A phenylalanine on a strand, with a leucine and a cluster of acidic side chains nearby, marks this site on an SMI1/KNR4 family protein from Thermoactinomycetaceae. Its partner is a helical minibinder of 64 residues. All structures and binding effects described here are computed; none is measured.

Target sequence: MVEWIKRDKETALEAFSRVEVKIGIRFSQDYKDWVKLYSRPKSGHVHILINDESFHFDDFFDLEEIVDEVEELYAGEEEYKKLGLIVPFGFDSALERYCFYYPQGNENPIIIWFSSDDTLSEIFDGKEFNLNRVKIVRQTFTDFINDLYTRTDD

Starting binder: MTERERYWQDLFDEFLEELLASPDPDALMKRLWDMVVEEAGSEEEYASAKAQFREHLKKFRRLR

In silico complex, binder last:
Amino acid sequence: MVEWIKRDKETALEAFSRVEVKIGIRFSQDYKDWVKLYSRPKSGHVHILINDESFHFDDFFDLEEIVDEVEELYAGEEEYKKLGLIVPFGFDSALERYCFYYPQGNENPIIIWFSSDDTLSEIFDGKEFNLNRVKIVRQTFTDFINDLYTRTDD
Amino acid sequence: MTERERYWQDLFDEFLEELLASPDPDALMKRLWDMVVEEAGSEEEYASAKAQFREHLKKFRRLR
């Protein structure tokens, strides 16, 4: 079971709206409902299974960090925005990123994973993901959170 | 800069040298992250250490 650190004060809706306006997307309601209340996992031993393989999840990006992460991802590669916007929201310590992917429009993202070492030209094969580089993690943020687990190496 | 902030900065600066020399930098990154989680004495210290950790990882990516 993953233990979560509860925030002293709920994150204001305006903090989410500022990022949504800057990026041009809507965060899913379940993501906003969760992160407004919970800041981080208490333990650094949180994992999720992707295709029967265990992957680390260490923390969320702060909301303002998400803006920076999107800007860095698309720097010099803005043309890839037309293939659906990718918005990093979490990370592990090995430079891997958990991202919302908006395949069409600006709502109802799915969750993907890829290395921060990969560029957009490497994760796309034409108009589709290169599945040797990109993992489809879960279809919703709720499923992502519910499937997190603590490993016993502590 | 507080004493704890300087501690993390000095630690990450040293770790950057180790990352650049390591054949397995992912394992070192995980060890360093475990130290942040285990040793930060407050949520304020954790947030500061997390920001510095991310800045050093970005620097590592640029230098390698």

That phenylalanine is the target's Phe91, and the binder's Trp33, Lys50 and Arg54 all lie against it. The binder's second helix brings Met29 to target residues Ser93 through Leu95, and Lys30 to His56 and Asp58. Along its third helix, Glu43 and Tyr46 meet the target's Arg40, while Lys50, Arg54 and Lys58 face the acidic stretch of Asp59, Asp62, Glu65, Glu69 and Glu72.

Every replacement is in the binder. Each design is built on the best so far, the parent sequence, and compared with it.

## Design 1: position 61

With isoleucine in place of Arg61, predicted binding persists essentially unchanged. The arginine lies against the target's Leu95 and Ser116 and hydrogen-bonds to the Ser116 backbone, whereas isoleucine keeps only the Leu95 contact. Arginine's extra interactions apparently bring little net benefit. The starting binder remains the parent sequence.

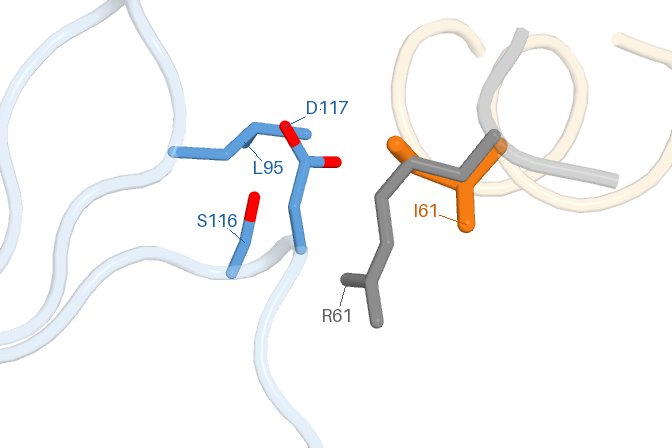
Isoleucine (orange) in place of Arg61 (gray), with the target's Leu95, Ser116 and Asp117 in blue. The close-ups each come from a single predicted structure, whose polar contacts are dashed; the text goes by what most predictions agree on, which may be fewer bonds.

## Design 2: position 43

Putting tyrosine in place of Glu43 reduces predicted binding. The glutamate forms a salt bridge with the target's Arg40; tyrosine gives that up and rests on neighbouring Ser39. A ring against a small polar residue seems a poor exchange for a charge pair, and Glu43 stays.

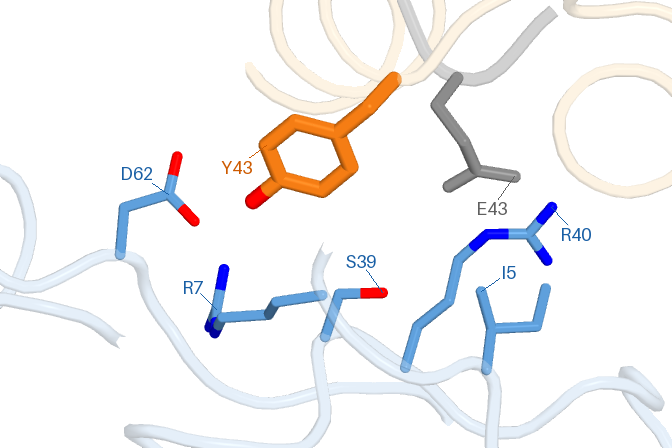
Tyrosine in place of Glu43, near the target's Ile5, Ser39 and Arg40.

## Design 3: position 50

Between the parent sequence and a design with leucine in place of Lys50, the better predicted binder is the parent. Lysine lays its carbon chain on the target's Phe91 and Asp59, while its amine pairs with Asp59 and Asp62 and hydrogen-bonds to the Phe60 backbone. Leucine retains only Phe91. Contacts also shift around the target's Ala94, but the missing charged tip is the likeliest cost, and lysine is kept.

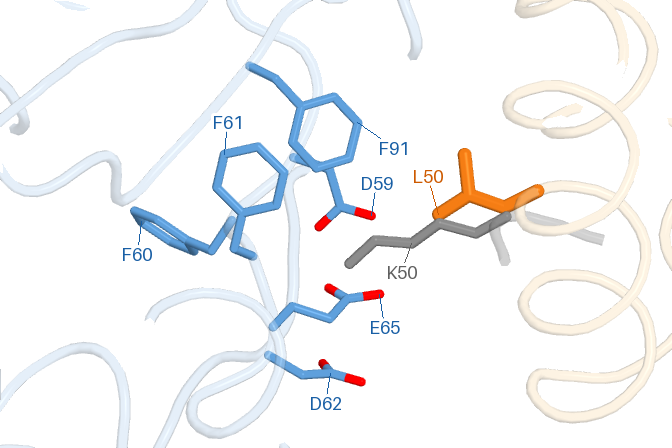
Leucine in place of Lys50, with the target's Asp59, Phe60, Asp62 and Phe91.

## Design 4: positions 50 and 60

With methionine in place of Lys50 and arginine in place of the binder's Phe60, predicted binding deteriorates sharply. The binder cannot be placed reliably on the target, so there are no new contacts to interpret. Methionine lacks the charge for lysine's salt bridges, and replacing Phe60, which has no consistent target contact, might disturb the binder's own fold. The effects cannot be separated, and both replacements are dropped.

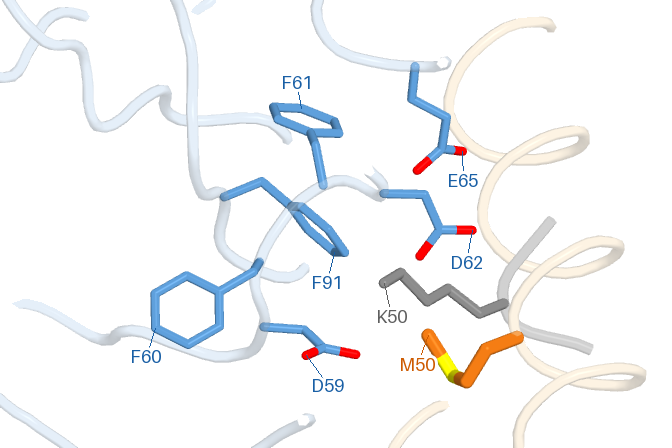
Methionine in place of Lys50, shown with the target's Asp59, Asp62 and Phe91.

## Design 5: position 53

Serine in place of Phe53 leaves predicted binding about the same. The ring, on the third helix, rests against the target's Ser93, while serine makes no lasting contact. Other contacts rearrange: the binder's Trp33 leaves Ser93, and its Arg61 gains a salt bridge to the target's Glu72. The ring looks dispensable, though removing it earns nothing, so the parent sequence stands.

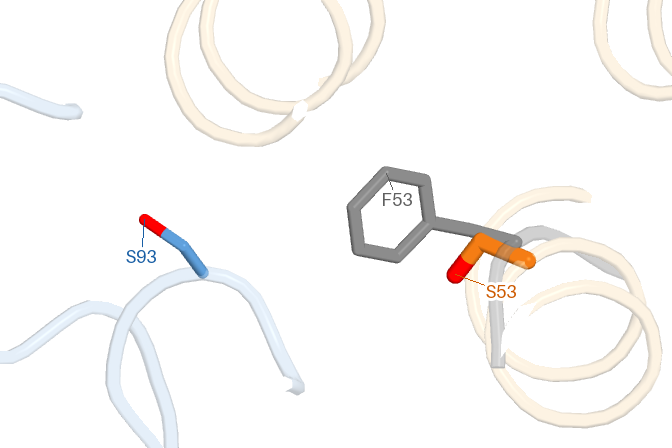
Serine in place of Phe53, beside the target's Ser93.

## Design 6: position 54

Of the parent sequence and a design with glutamine in place of Arg54, neither is predicted to bind clearly better. Glutamine loses the salt bridges to the target's Glu65 and Glu69 but still lies against Phe61 and Phe91. This suggests that covering the aromatic pair matters more here than the charge. The replacement is not carried forward.

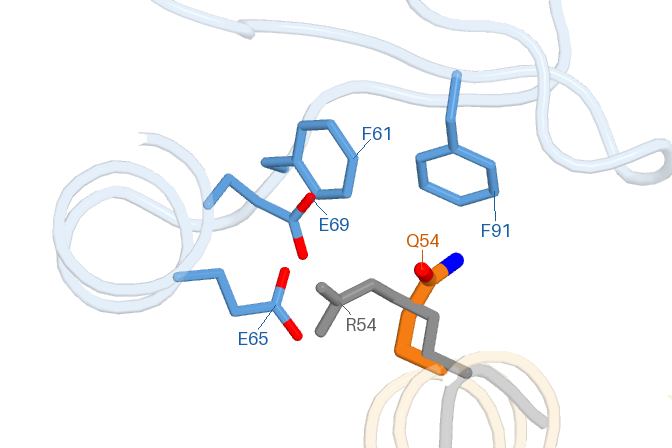
Glutamine in place of Arg54, among the target's Phe61, Glu65, Glu69 and Phe91.

## Design 7: position 61

With glutamine in place of Arg61, predicted binding improves. Glutamine keeps the contact with the target's Leu95 and trades arginine's backbone hydrogen bond for bonds to Ser116 and Asp117. An amide both donates and accepts, which plausibly suits this polar loop better than arginine or isoleucine does. Elsewhere, the binder's Lys30 loses its links to the target's Gly44 and Asp58. This design becomes the parent sequence.

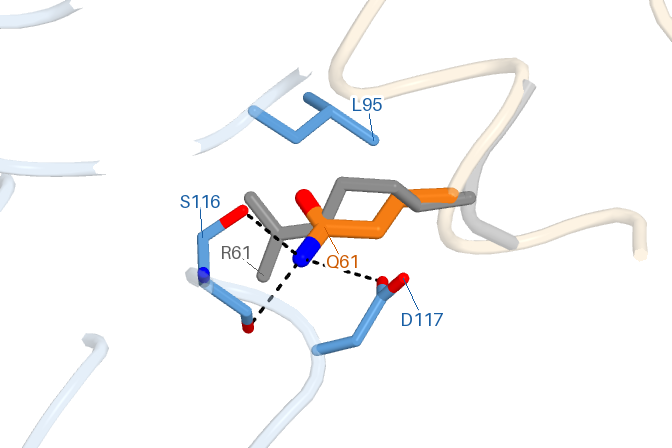
Glutamine in place of Arg61, with the target's Leu95, Ser116 and Asp117.

## Design 8: positions 30 and 53

Putting glycine in place of Lys30 and valine in place of Phe53 greatly reduces predicted binding. Glycine gives up lysine's packing against the target's His56 and only grazes Ser93, which valine no longer holds and the binder's Trp33 also leaves. Since position 53 tolerates serine, suspicion falls on glycine, which can also loosen a helix, but neither replacement is tested alone. Both are discarded.

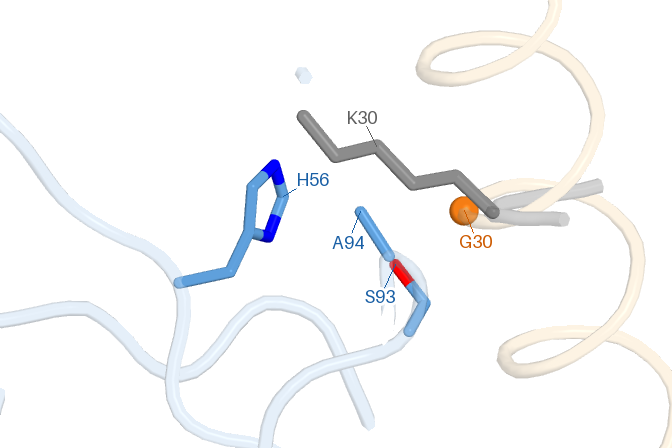
Glycine in place of Lys30, near the target's His56, Ser93 and Ala94.

## Design 9: positions 26 and 53

A design with valine in place of Asp26 and glutamine in place of Phe53 roughly ties with the parent sequence in predicted binding. Valine keeps the contact with the target's Ala94 and removes a negative charge near Glu96, while glutamine merely brushes Ser93. Any relief of repulsion may be offset by salt bridges lost elsewhere, to the target's Glu65 and Glu69. The parent sequence is retained.

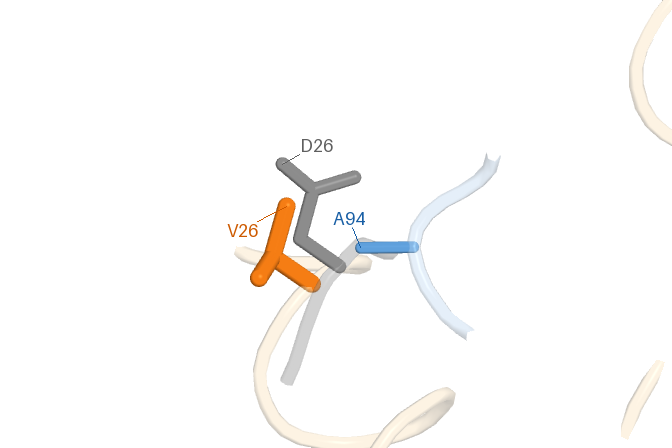
Valine in place of Asp26, beside the target's Ala94.

## Design 10: positions 43 and 46

With leucine in place of Glu43 and arginine in place of Tyr46, predicted binding deteriorates badly. In the parent, both residues engage the target's Arg40, and the tyrosine also hydrogen-bonds to Asp59. Now the binder sits differently, with leucine against the target's Glu71, Glu72 and Ala75, and arginine pairing with Asp68, Glu71 and Glu72. The original pair probably helps fix the binder's position, and it stays. New salt bridges in a displaced pose need not mean a better interface.

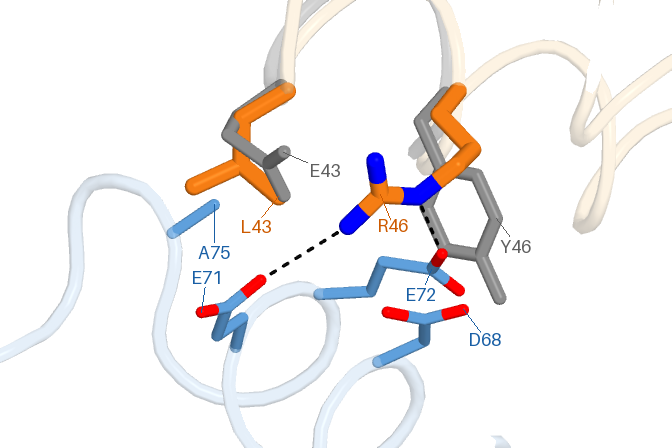
Leucine in place of Glu43 and arginine in place of Tyr46, with the old binder overlaid on the new pose near the target's Asp68, Glu71, Glu72 and Ala75.

## Design 11: position 26

Methionine in place of Asp26 leaves predicted binding essentially unaltered. Like aspartate and valine, it lies against the target's Ala94. Removing the charge again brings no gain, so repulsion from the target's Glu96 is probably minor. Asp26 remains.

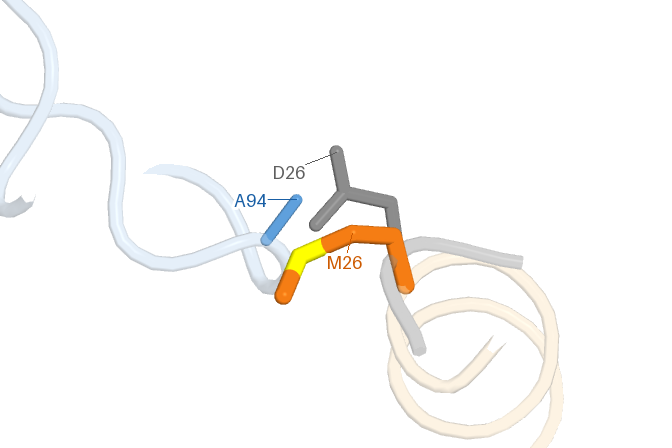
Methionine in place of Asp26, next to the target's Ala94.

## Design 12: positions 30 and 57

Between the parent sequence and a design with arginine in place of Lys30 and valine in place of Leu57, the better predicted binder is the new design. The parent's lysine only rests against the target's His56. Arginine keeps that contact, hydrogen-bonds to His56 and Ser93, and restores the salt bridge with Asp58, which also accepts a hydrogen bond from the binder's Trp33. Valine touches the target's Leu95 just as leucine does. The broad guanidinium group offers a plausible explanation, but the gain belongs to the pair, and both are carried forward.

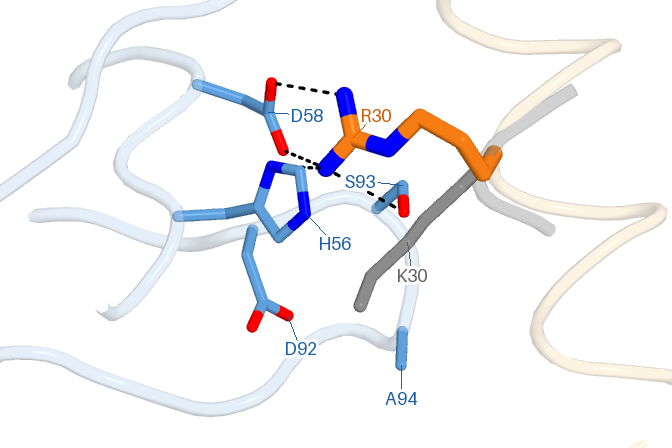
Arginine in place of Lys30, with the target's His56, Asp58 and Ser93.

## Design 13: position 64

With lysine in place of Arg64, binding is expected to stay much the same. Either side chain at this last residue of the binder forms a salt bridge with the target's Asp117, so the shape of the cation seems unimportant. Arg64 is kept.

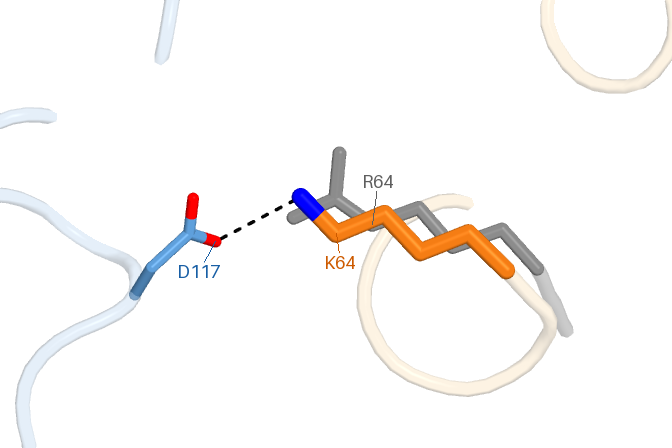
Lysine in place of Arg64, beside the target's Asp117.

## Design 14: position 34

Putting isoleucine in place of Asp34 makes no clear difference to predicted binding. From the second helix, aspartate scarcely reaches the target's His45, whereas isoleucine settles against both Gly44 and His45. The contacts do not explain why this added packing earns nothing. The parent sequence stands.

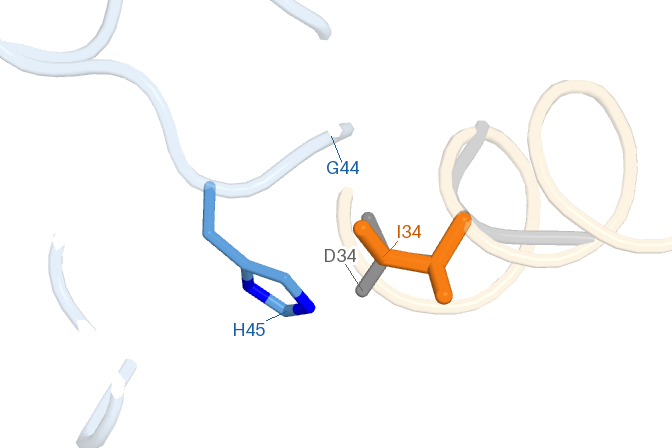
Isoleucine in place of Asp34, near the target's Gly44 and His45.

## Design 15: position 50

Of the parent sequence and a design with arginine in place of Lys50, neither has a clear predicted advantage. Arginine preserves the contacts with the target's Asp59, Phe60 backbone and Phe91, and pairs with Glu65 instead of Asp62. Set beside the leucine result, this suggests that the position needs a long, positively charged side chain, and either will serve. Lysine stays.

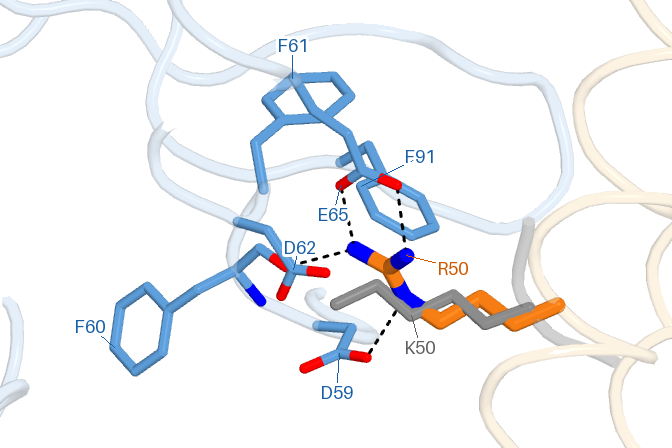
Arginine in place of Lys50, among the target's Asp59, Phe60, Asp62, Glu65 and Phe91.

## Design 16: position 30

With glutamine in place of Arg30, predicted binding weakens. Glutamine still lies against the target's His56 and hydrogen-bonds to His56 and Ser93, but Asp58 loses both its salt bridge and its hydrogen bond from the binder's Trp33. Engaging that aspartate therefore looks like an important part of what arginine contributes, and Arg30 is retained.

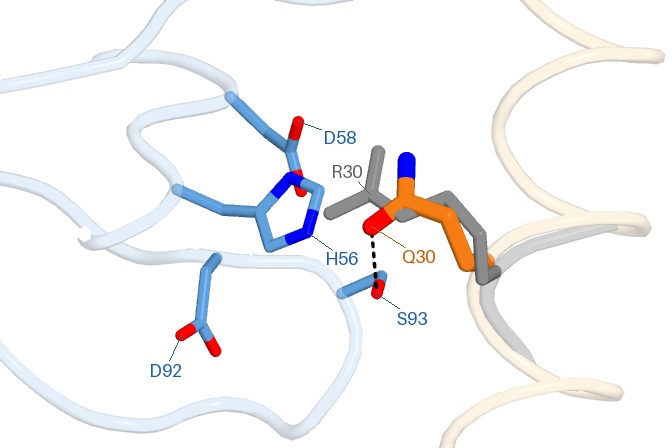
Glutamine in place of Arg30, with the target's His56, Asp58 and Ser93.

## Design 17: position 54

Isoleucine in place of Arg54 enhances predicted binding. In this parent, arginine lies along the target's Phe61 and Glu65 and pairs with Glu69. Isoleucine forgoes the salt bridge and nestles against Phe61, Phe91 and Leu95, while the binder's Lys50 picks up Glu65. Glutamine, in an earlier parent, removes the same charge without benefit, so the gain probably comes from matching a nonpolar side chain to a nonpolar patch. This design becomes the parent sequence.

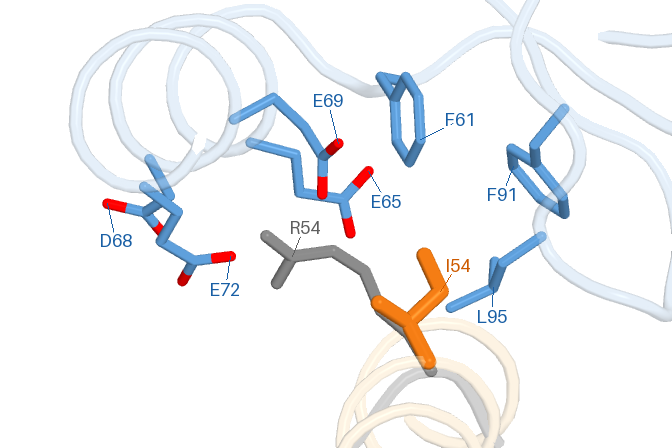
Isoleucine in place of Arg54, with the target's Phe61, Glu65, Glu69, Phe91 and Leu95.

## Design 18: position 27

A design with glutamate in place of Ala27 is predicted to bind about as well as the parent sequence. Neither side chain makes a persistent contact with the target from this spot on the second helix, which likely explains the indifference. Ala27 remains.

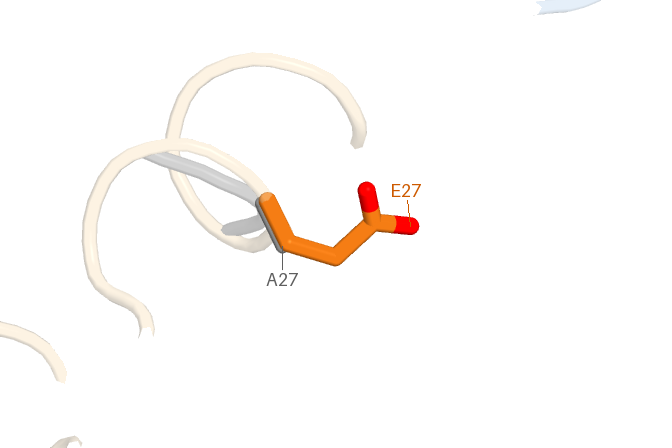
Glutamate in place of Ala27, with no target residue near enough to show.

## The resulting binder

The best overall is design 17, which is predicted to bind far better than the starting binder. It carries arginine in place of Lys30, isoleucine in place of Arg54, valine in place of Leu57 and glutamine in place of Arg61.

Final binder: MTERERYWQDLFDEFLEELLASPDPDALMRRLWDMVVEEAGSEEEYASAKAQFIEHVKKFQRLR

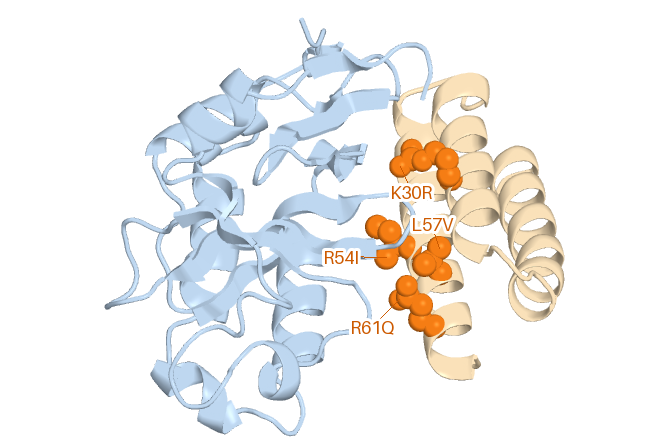
The whole final complex, with the target in pale blue, the binder in pale orange and the side chains that differ from the start as orange spheres.

## What this target wants

The predictions favor nonpolar cover for the target's Phe61, Phe91 and Leu95, surrounded by well-placed polar partners. On the binder, isoleucine at 54 suits that patch, with valine at 57 alongside. Trp33 also lies on Phe91, though its contribution is never tested by replacement.

Around this centre, the models favor arginine at binder position 30 for the target's His56, Asp58 and Ser93, and lysine or arginine at 50 for Asp59 and its acidic neighbours. They support keeping the binder's Glu43 and Tyr46 against the target's Arg40. At 61 they prefer glutamine, which in the final complex hydrogen-bonds to the target's Ser116 and the backbone of Ala94. Binder positions 26, 27, 34, 53 and 64 each accept a replacement with little predicted effect.

The predictions argue against removing the charge at 30, 43 or 50, and the largest losses come when that is combined with a second replacement. Salt bridges have to be judged individually, however: an aliphatic side chain is disfavored at 50, yet one helical turn away, at 54, it is the best of those tried.